The binder covers a mostly helical surface on a bacterial DnaD domain-containing protein, where hydrophobic side chains lie among polar and acidic ones and short loops form the edge. It is a nanobody of 120 residues.

Target sequence: MFFSVEFICSVGIPLSEIAITELGEFCNTFGSELIIEAVNRAIDENAPKWRYIRSILVSWEKKRVKTINDVAALDSQFEISK

Starting nanobody: EVQLVESGGGLVQAGGSLRLSCAASGFLSSVFVFTWYRQAPGKEREWVAAITSRGRTNYADSVKGRFTISRDNSKNTVYLQMNSLKPEDTAVYYCNVVDFPSATSSKTYWGQGTQVTVSS

Structure prediction before any mutation:
Amino acid sequence: MFFSVEFICSVGIPLSEIAITELGEFCNTFGSELIIEAVNRAIDENAPKWRYIRSILVSWEKKRVKTINDVAALDSQFEISK
Amino acid sequence: EVQLVESGGGLVQAGGSLRLSCAASGFLSSVFVFTWYRQAPGKEREWVAAITSRGRTNYADSVKGRFTISRDNSKNTVYLQMNSLKPEDTAVYYCNVVDFPSATSSKTYWGQGTQVTVSS
């Protein structure tokens, strides 16, 4: 949790007390690598905001993502379905 | 131990450009964030721009579209290209890196600062 908060703040994304609490819950589900990936995706989409990061994490939780390889598999399925 | 040395500051007319450099020596983990901060006299230090170890960038609204942060991995150097400079950009600019060697620790390093003065 501390690691994830400091990383997100270092890239200029402010976190409210509520956002920090929610992030802590996601840290119980995801490792730091997945949290960093969600942050990177939000920045790539020009939406460097907690709400957007949260939407990515909620989506991954619903899809039972456990590892970064699971995210890569989802990306591959999306490209194939185009 | 990481050391940061900034350079490239100076005096420039409004509308002009400057390129700041931050040379890093020492070893960084696989996860780190380089950041430029600035501090004008009598004001709090302000976050300006960041670049991650994966090359992702973010900018403060006040500089977005005018400033570009970049990194040269071969030289372990971070740059801030500042275009369309305004008098309100006048400040001491500081390079910062936060290195994340583990999930529970971070190490923060600061440069000495370089003065940027934008005349009207």

Residues are numbered sequentially along each chain, not by an antibody scheme. Every structure and every effect on binding described here is a computational prediction, not a measurement.

In the starting design, which is the first lead, CDR1 lies against the target's Phe7, Ser10, Val11 and Ile36. CDR2 runs from the target's Val11 to Glu37, Asp44 and Pro48, while CDR3 meets its Phe3, Glu6 and Phe7. The nanobody's framework Trp47 touches the target's Val11 and Gly12 and hydrogen-bonds to the backbone of Ser10.

## Trial 1: Val31Arg

With Val31Arg in CDR1, the design ranks lower than the start. The valine rests against the target's Phe7 and Ile36, whereas the arginine variant has no reliably predicted pose. A long, charged side chain probably suits this hydrophobic spot poorly, and valine stays.

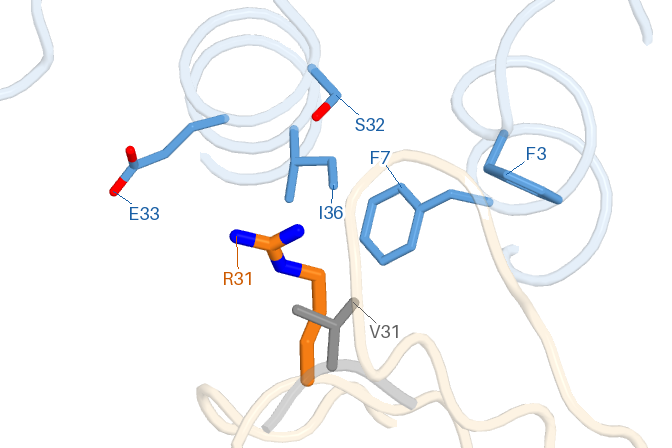
Val31Arg near the target's Phe7 and Ile36, with the old side chain in gray, the new one in orange and target residues in blue. Here and below, any dashes link polar atoms that lie close in one sampled model; some don't hold up in repeat predictions, and the text doesn't count them.

## Trial 2: Ser102Thr and Thr104Gln

Ser102Thr and Thr104Gln, both in CDR3, leave the ranking about where it was. Position 102 only grazes the target's Phe3 with either residue, and position 104 goes from no consistent contact to brushing the same ring. Both seem peripheral, and neither swap is kept.

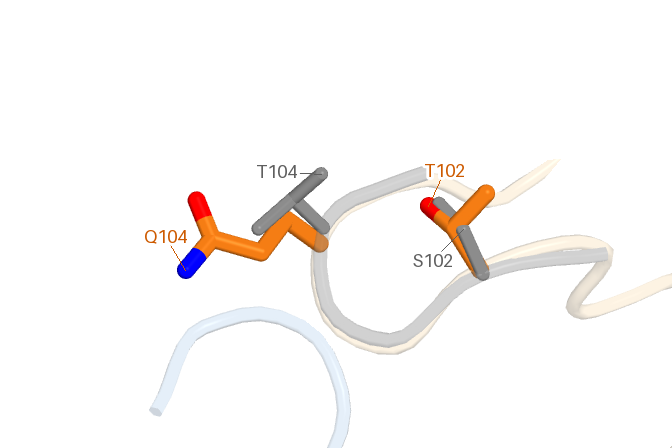
Ser102Thr and Thr104Gln, with no target residue near enough to be drawn.

## Trial 3: Phe100Ile

After Phe100Ile in CDR3, predicted affinity holds roughly steady. Phenylalanine lies against the target's Phe3, Glu6 and Phe7. Isoleucine still reaches both rings but not Glu6, and the nanobody's Val31 loses touch with Phe7. Hydrophobic contact here apparently does not require an aromatic side chain. The current lead keeps Phe100.

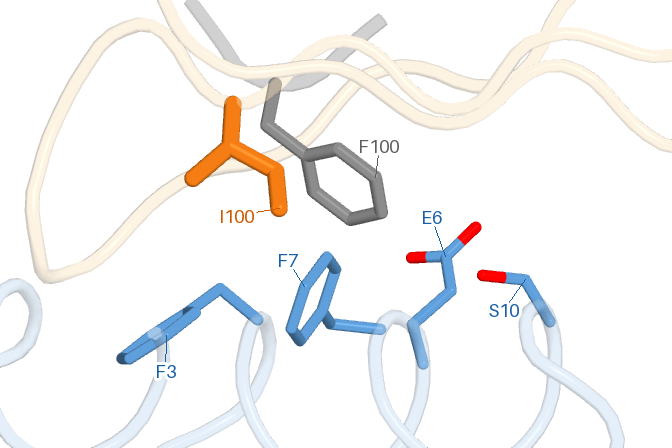
Phe100Ile beside the target's Phe3, Glu6, Phe7 and Ser10.

## Trial 4: Ala50Thr

Ala50Thr in CDR2 comes out far behind in the prediction. Alanine's methyl group sits against the target's Val11, and with threonine the complex cannot be modelled with confidence. The likely reason is a fit too close for a branched, partly polar side chain. Alanine is retained.

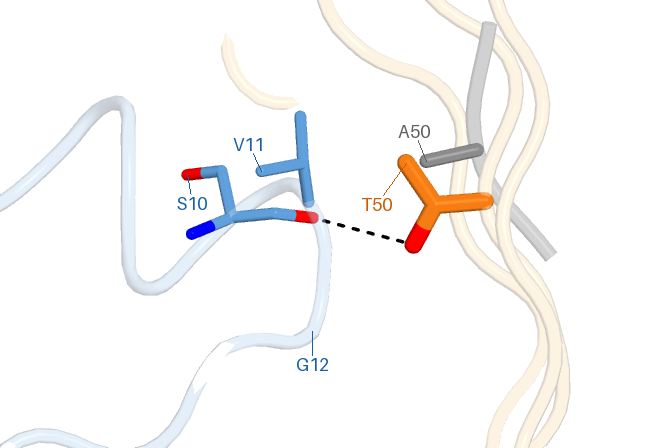
Ala50Thr next to the target's Ser10, Val11 and Gly12.

## Trial 5: Phe100Tyr and Ser106Asp

Pairing Phe100Tyr with Ser106Asp in CDR3 makes predicted affinity fall. In the current lead, Phe100 covers the target's Phe3, Glu6 and Phe7, and Ser106 hydrogen-bonds to that glutamate. The variant's placement is uncertain. Aspartate may repel Glu6, or the tyrosine hydroxyl may be awkward to bury, but the effects cannot be separated. Both swaps are dropped.

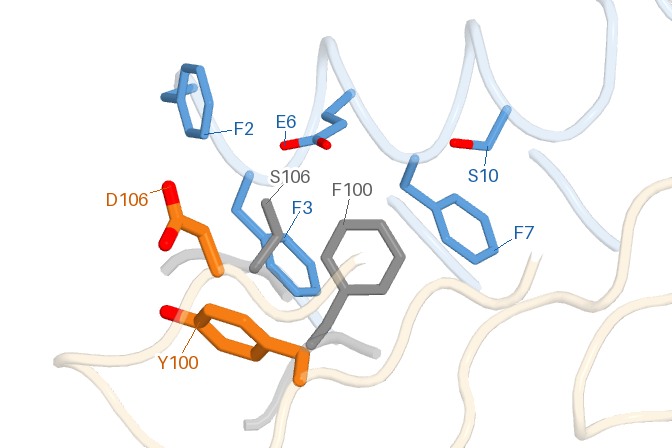
Phe100Tyr and Ser106Asp, laid onto the earlier design's pose, near the target's Phe3, Glu6 and Phe7.

## Trial 6: Asn58Ser

The CDR2 swap Asn58Ser ranks lower and is set aside. Asparagine hydrogen-bonds to the backbone of the target's Val11 and leans on Pro48; no dependable pose emerges with serine. Although also polar, serine may be too short to span the same gap.

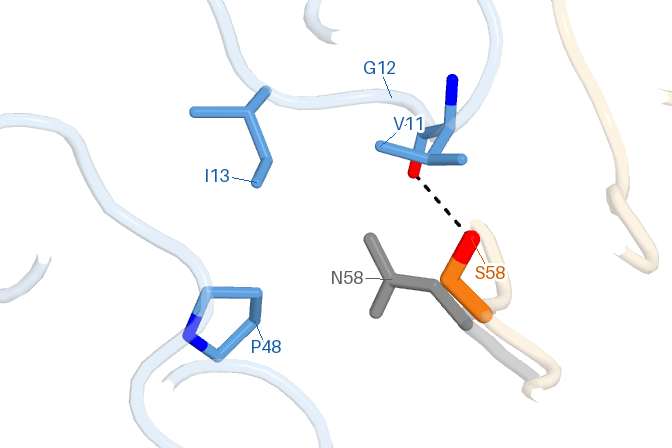
Asn58Ser near the target's Val11, Gly12 and Pro48.

## Trial 7: Ala103Tyr and Ser106Val

With Ala103Tyr and Ser106Val in CDR3, predicted affinity rises, and this variant becomes the current lead. Where alanine only skimmed the target's Phe3, tyrosine spreads over Phe3, Ser32, Glu33 and Ile36, and its backbone hydrogen-bonds to Ser32. Valine gives up serine's hydrogen bond to the target's Glu6 and instead nestles against Phe2, Phe3 and Glu6. Broader coverage plausibly explains the gain, though neither swap can take the credit alone.

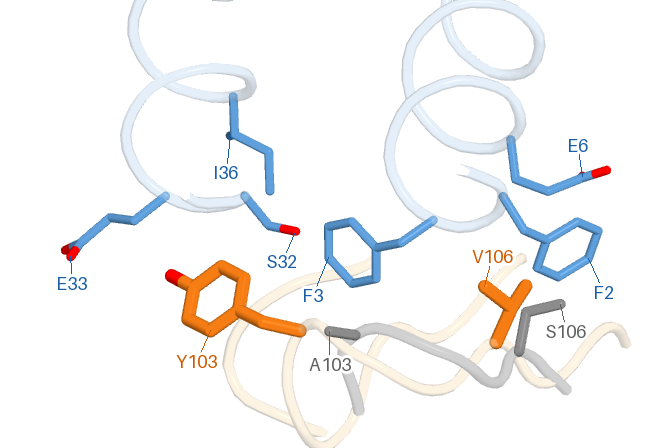
Ala103Tyr and Ser106Val among the target's Phe2, Phe3, Glu6, Ser32, Glu33 and Ile36.

## Trial 8: Arg56Tyr and Phe100Met

Arg56Tyr in CDR2 and Phe100Met in CDR3 together rank far lower, and the current lead stands. Arginine lies along the target's Asn40, Ile43 and Asp44, forming a salt bridge with the aspartate; tyrosine touches only Ile43 and Pro48. Methionine keeps the target's Phe3 and Phe7 but trades Glu6 for Ile36.

Other contacts shift too. The nanobody's Arg54 picks up the bridge to Asp44, and its Val98 and Thr108 reach Glu6, while its Asn58 leaves Pro48 and its Tyr103 leaves Phe3. Losing Arg56 is a plausible cause of the drop, but methionine may share the blame.

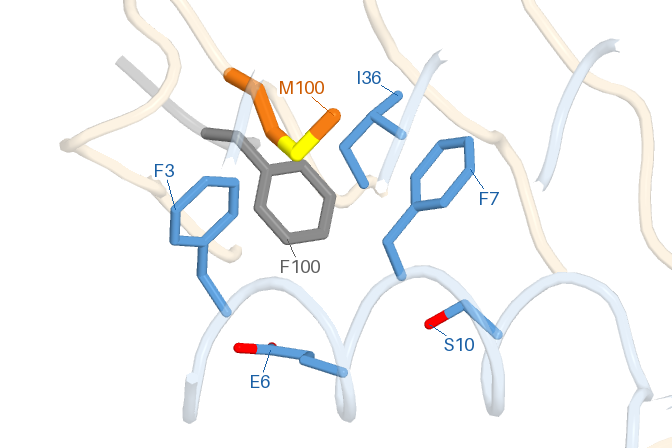
Phe100Met beside the target's Phe3, Glu6, Phe7 and Ile36.

## Trial 9: Arg54Gly

Arg54Gly in CDR2 comes out ahead in the prediction and joins the current lead. Arginine makes a salt bridge with the target's Glu37 and touches Asn40, whereas glycine has no lasting contact, so the contacts do not explain the gain. An exposed salt bridge often contributes little, and glycine may let the loop turn more easily.

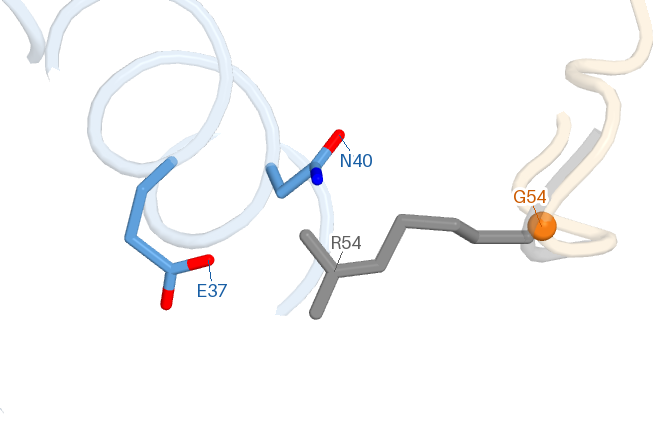
Arg54Gly near the target's Glu37 and Asn40.

## Trial 10: Thr35Asp and Ser105Ile

Combining Thr35Asp in CDR1 with Ser105Ile in CDR3 sends predicted affinity sharply down. In the current lead, Thr35 hydrogen-bonds to the backbone of the target's Ser10, while Ser105 hardly reaches Phe3. The variant yields no trustworthy pose. Aspartate is the likelier culprit, since it replaces a hydrogen-bonding hydroxyl with a charge, but it is not tested alone. Neither swap is carried forward.

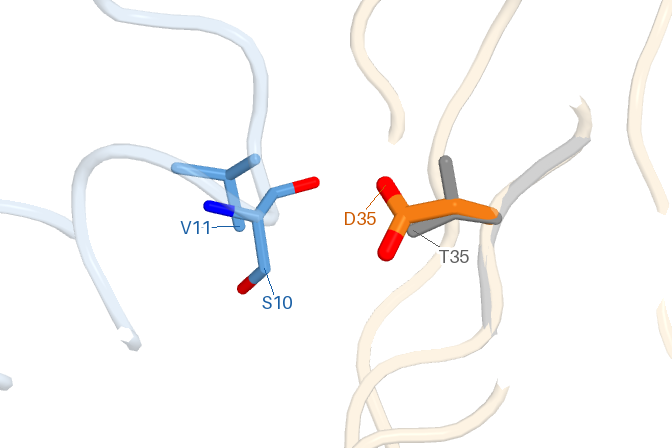
Thr35Asp, laid onto the earlier design's pose, by the target's Ser10 and Val11.

## Trial 11: Thr35Met

On its own, Thr35Met ranks far lower than the current lead. Methionine is longer than threonine and has no hydroxyl to offer the backbone of the target's Ser10, and the prediction settles on no clear arrangement. This isolates position 35 as sensitive, perhaps to both size and hydrogen bonding. Threonine remains.

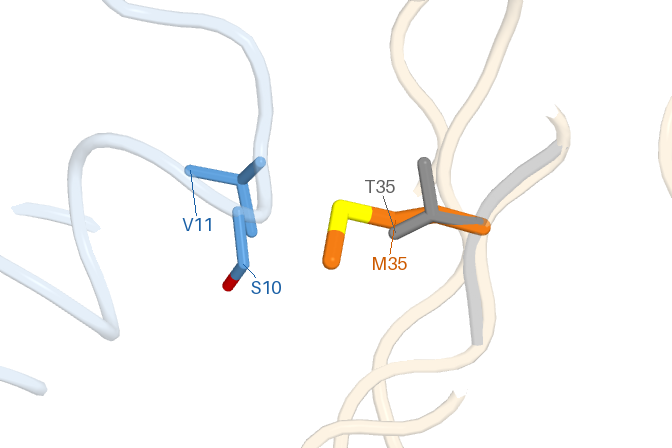
Thr35Met, laid onto the earlier design's pose, next to the target's Ser10 and Val11.

## Trial 12: Thr104Trp

Thr104Trp in CDR3 finishes about level with the current lead and is not adopted. Threonine just brushes the target's Phe3, and tryptophan finds no stable contact, although the neighbouring Tyr103 gains a hydrogen bond to the backbone of the target's Met1. Tolerance of so large a ring suggests that position 104 faces the solvent.

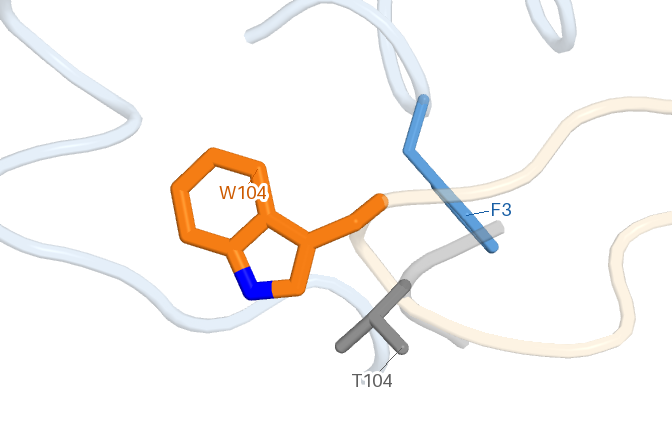
Thr104Trp near the target's Phe3.

## Trial 13: Thr35Arg and Asn58Ile

With Thr35Arg in CDR1 and Asn58Ile in CDR2, the design falls far behind in the prediction. Arginine touches the target's Ser10 without threonine's hydrogen bond. Isoleucine meets the target's Val11, Ile43 and Pro48 but cannot make asparagine's bond to the Val11 backbone. The nanobody's Trp47 also loses its bond to Ser10. The added hydrophobic contact seems a poor exchange for these backbone bonds, and the pair is discarded.

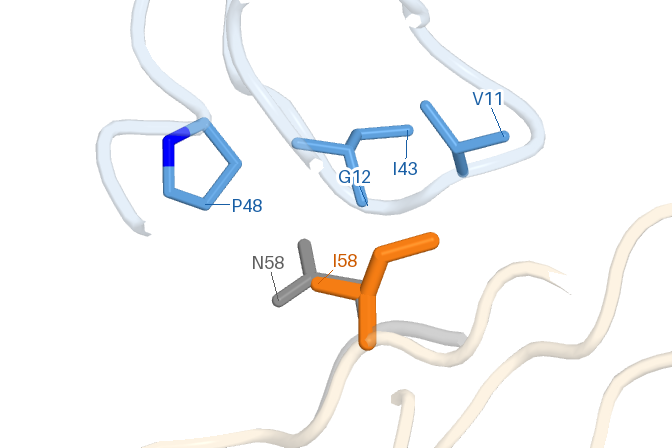
Asn58Ile among the target's Val11, Gly12, Ile43 and Pro48.

## Trial 14: Ala50Tyr and Phe100Arg

For Ala50Tyr in CDR2 with Phe100Arg in CDR3, predicted affinity falls steeply. Alanine fits against the target's Val11 and phenylalanine against Phe3, Glu6 and Phe7, but the variant's contacts cannot be assigned with confidence. Tyrosine probably crowds a site that did not tolerate threonine, and arginine brings a charge to an aromatic patch. Either could be responsible, and the current lead is unchanged.

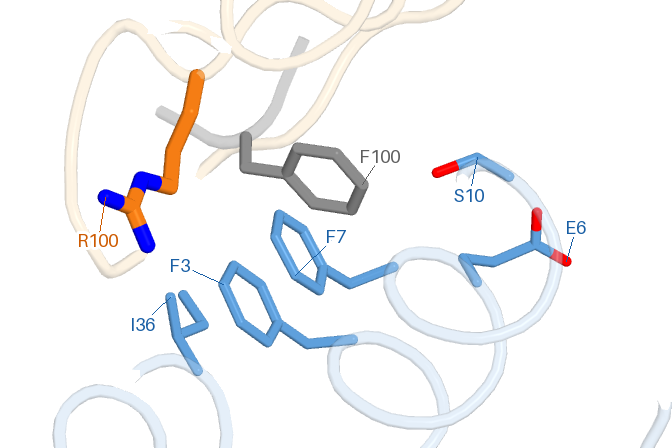
Phe100Arg, laid onto the earlier design's pose, near the target's Phe3, Glu6 and Phe7.

## Trial 15: Thr35Tyr and Arg56Ile

Thr35Tyr in CDR1 plus Arg56Ile in CDR2 ranks far lower, so neither is kept. The swaps remove the threonine that bonds to the target's Ser10 backbone and the arginine that pairs with Asp44, leaving the pose unresolved. Since replacing Thr35 alone can be this costly, the result says little about Arg56.

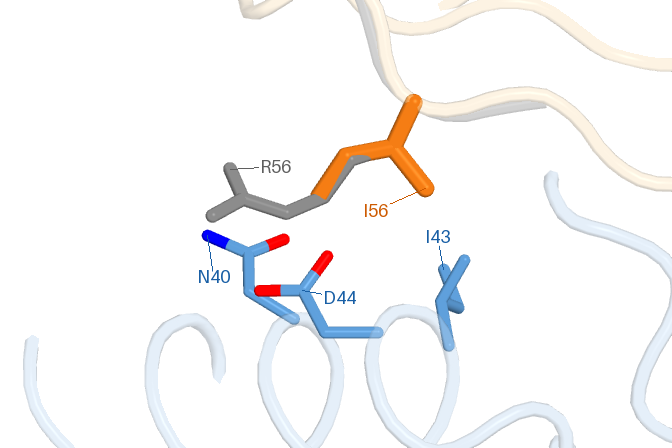
Arg56Ile, laid onto the earlier design's pose, beside the target's Asn40, Ile43 and Asp44.

## Trial 16: Tyr103Phe

Tyr103Phe in CDR3 leaves predicted affinity essentially unchanged. Phenylalanine still touches the target's Ser32, but lacks tyrosine's contacts with Phe3, Glu33 and Ile36 and the backbone hydrogen bond to Ser32. Those interactions may therefore matter less than their extent suggests. The current lead keeps tyrosine.

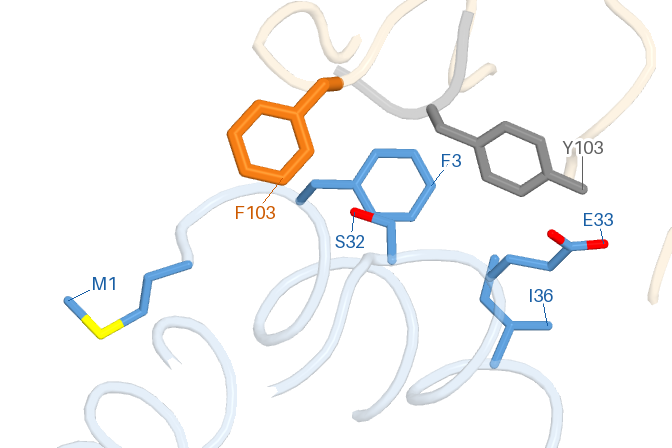
Tyr103Phe near the target's Phe3, Ser32, Glu33 and Ile36.

## Trial 17: Thr35Trp

The single swap Thr35Trp comes out far behind in the prediction and is rejected. A bulky indole replaces the small hydroxyl group bonded to the target's Ser10 backbone, and no credible pose results. Every replacement tried here is larger or charged, consistent with a confined site suited to a small, neutral hydrogen-bond donor.

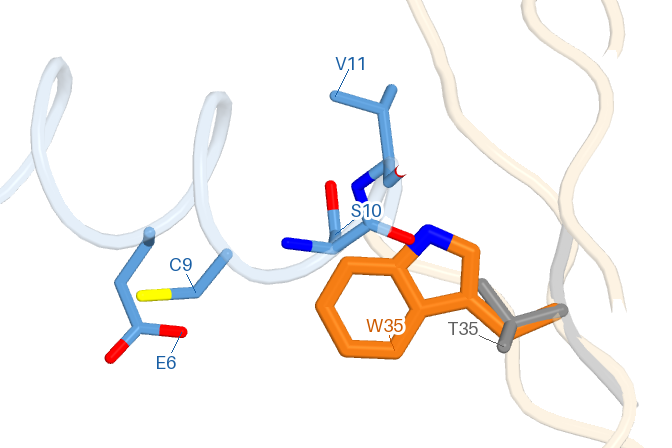
Thr35Trp, laid onto the earlier design's pose, by the target's Cys9, Ser10 and Val11.

## Trial 18: Val33Gln

Predicted affinity drops a long way with Val33Gln in CDR1. Valine sits among the target's Phe7, Ser10 and Val11, while the glutamine variant cannot be placed reliably. A longer side chain with an amide to bury probably disrupts this largely hydrophobic fit, so valine stays.

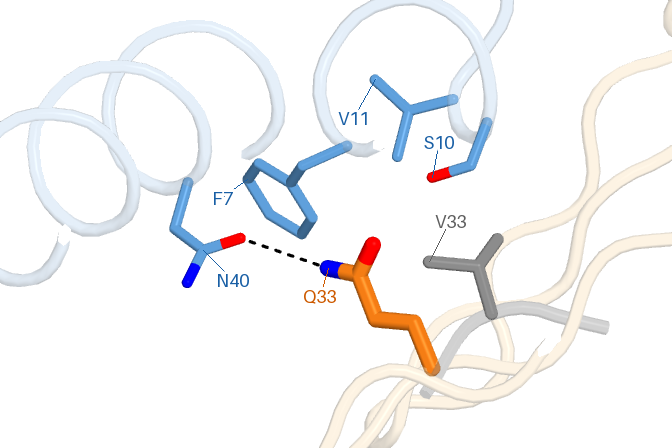
Val33Gln among the target's Phe7, Ser10, Val11 and Asn40.

## Trial 19: Tyr103Asp

With Tyr103Asp in CDR3, the design ranks higher and becomes the current lead. Tyrosine's broad contact with the target's Phe3, Ser32, Glu33 and Ile36 gives way to just a hydrogen bond with Ser32. As with phenylalanine, the wide footprint appears dispensable. A small polar residue may suit this edge, but the contacts do not fully explain the gain, since tyrosine also bonded to Ser32 through its backbone.

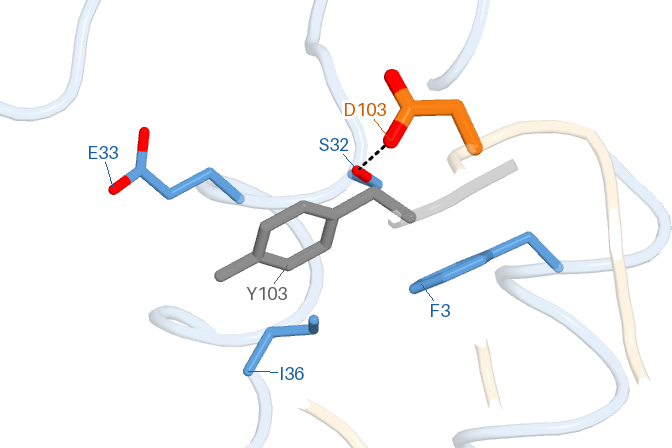
Tyr103Asp near the target's Phe3, Ser32, Glu33 and Ile36.

## What this target wants from a binder

The best design overall comes from trial 19 and carries Arg54Gly, Ala103Asp and Ser106Val. It ranks far higher than the start, and its interface is predicted with confidence.

Final nanobody: EVQLVESGGGLVQAGGSLRLSCAASGFLSSVFVFTWYRQAPGKEREWVAAITSGGRTNYADSVKGRFTISRDNSKNTVYLQMNSLKPEDTAVYYCNVVDFPSDTSVKTYWGQGTQVTVSS

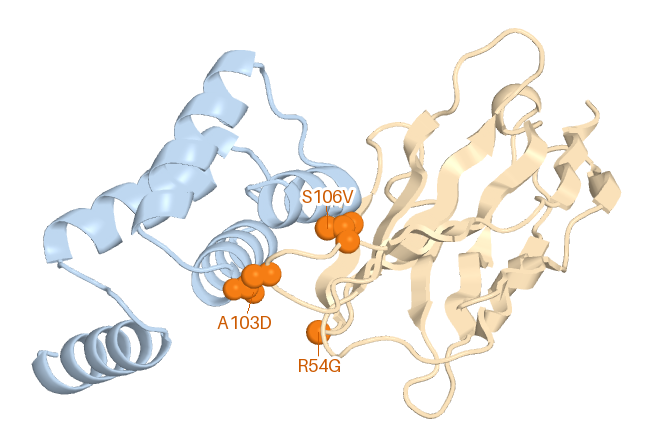
The final complex, with the target in pale blue, the binder in pale orange and side chains that differ from the start as orange spheres.

The predictions favor a close fit around the target's Ser10 and Val11. The nanobody supplies it with compact, nonpolar Val33 and Ala50, and with hydrogen bonds to the target's backbone from Thr35, Trp47 and Asn58. Trp47 is never varied, so its role rests on its contacts alone.

Over the target's Phe3, Phe7 and Ile36, the predictions favor hydrophobic side chains: valine at the nanobody's position 31, and phenylalanine or isoleucine at 100. The binder's Val106 lies against the target's Glu6, and its Arg56 pairs with Asp44. Both look worth keeping, though they are only ever changed alongside another swap.

At the edges, smaller side chains can come out ahead: the binder's position 54 does better with glycine than arginine, and 103 does best with aspartate bonded to the target's Ser32. Positions 102 and 104 seem largely indifferent. The predictions disfavor extra bulk at the binder's positions 33, 35 and 50, a positive charge at 31, and any swap that sacrifices the hydrogen bonds to the target's Ser10 and Val11 backbone.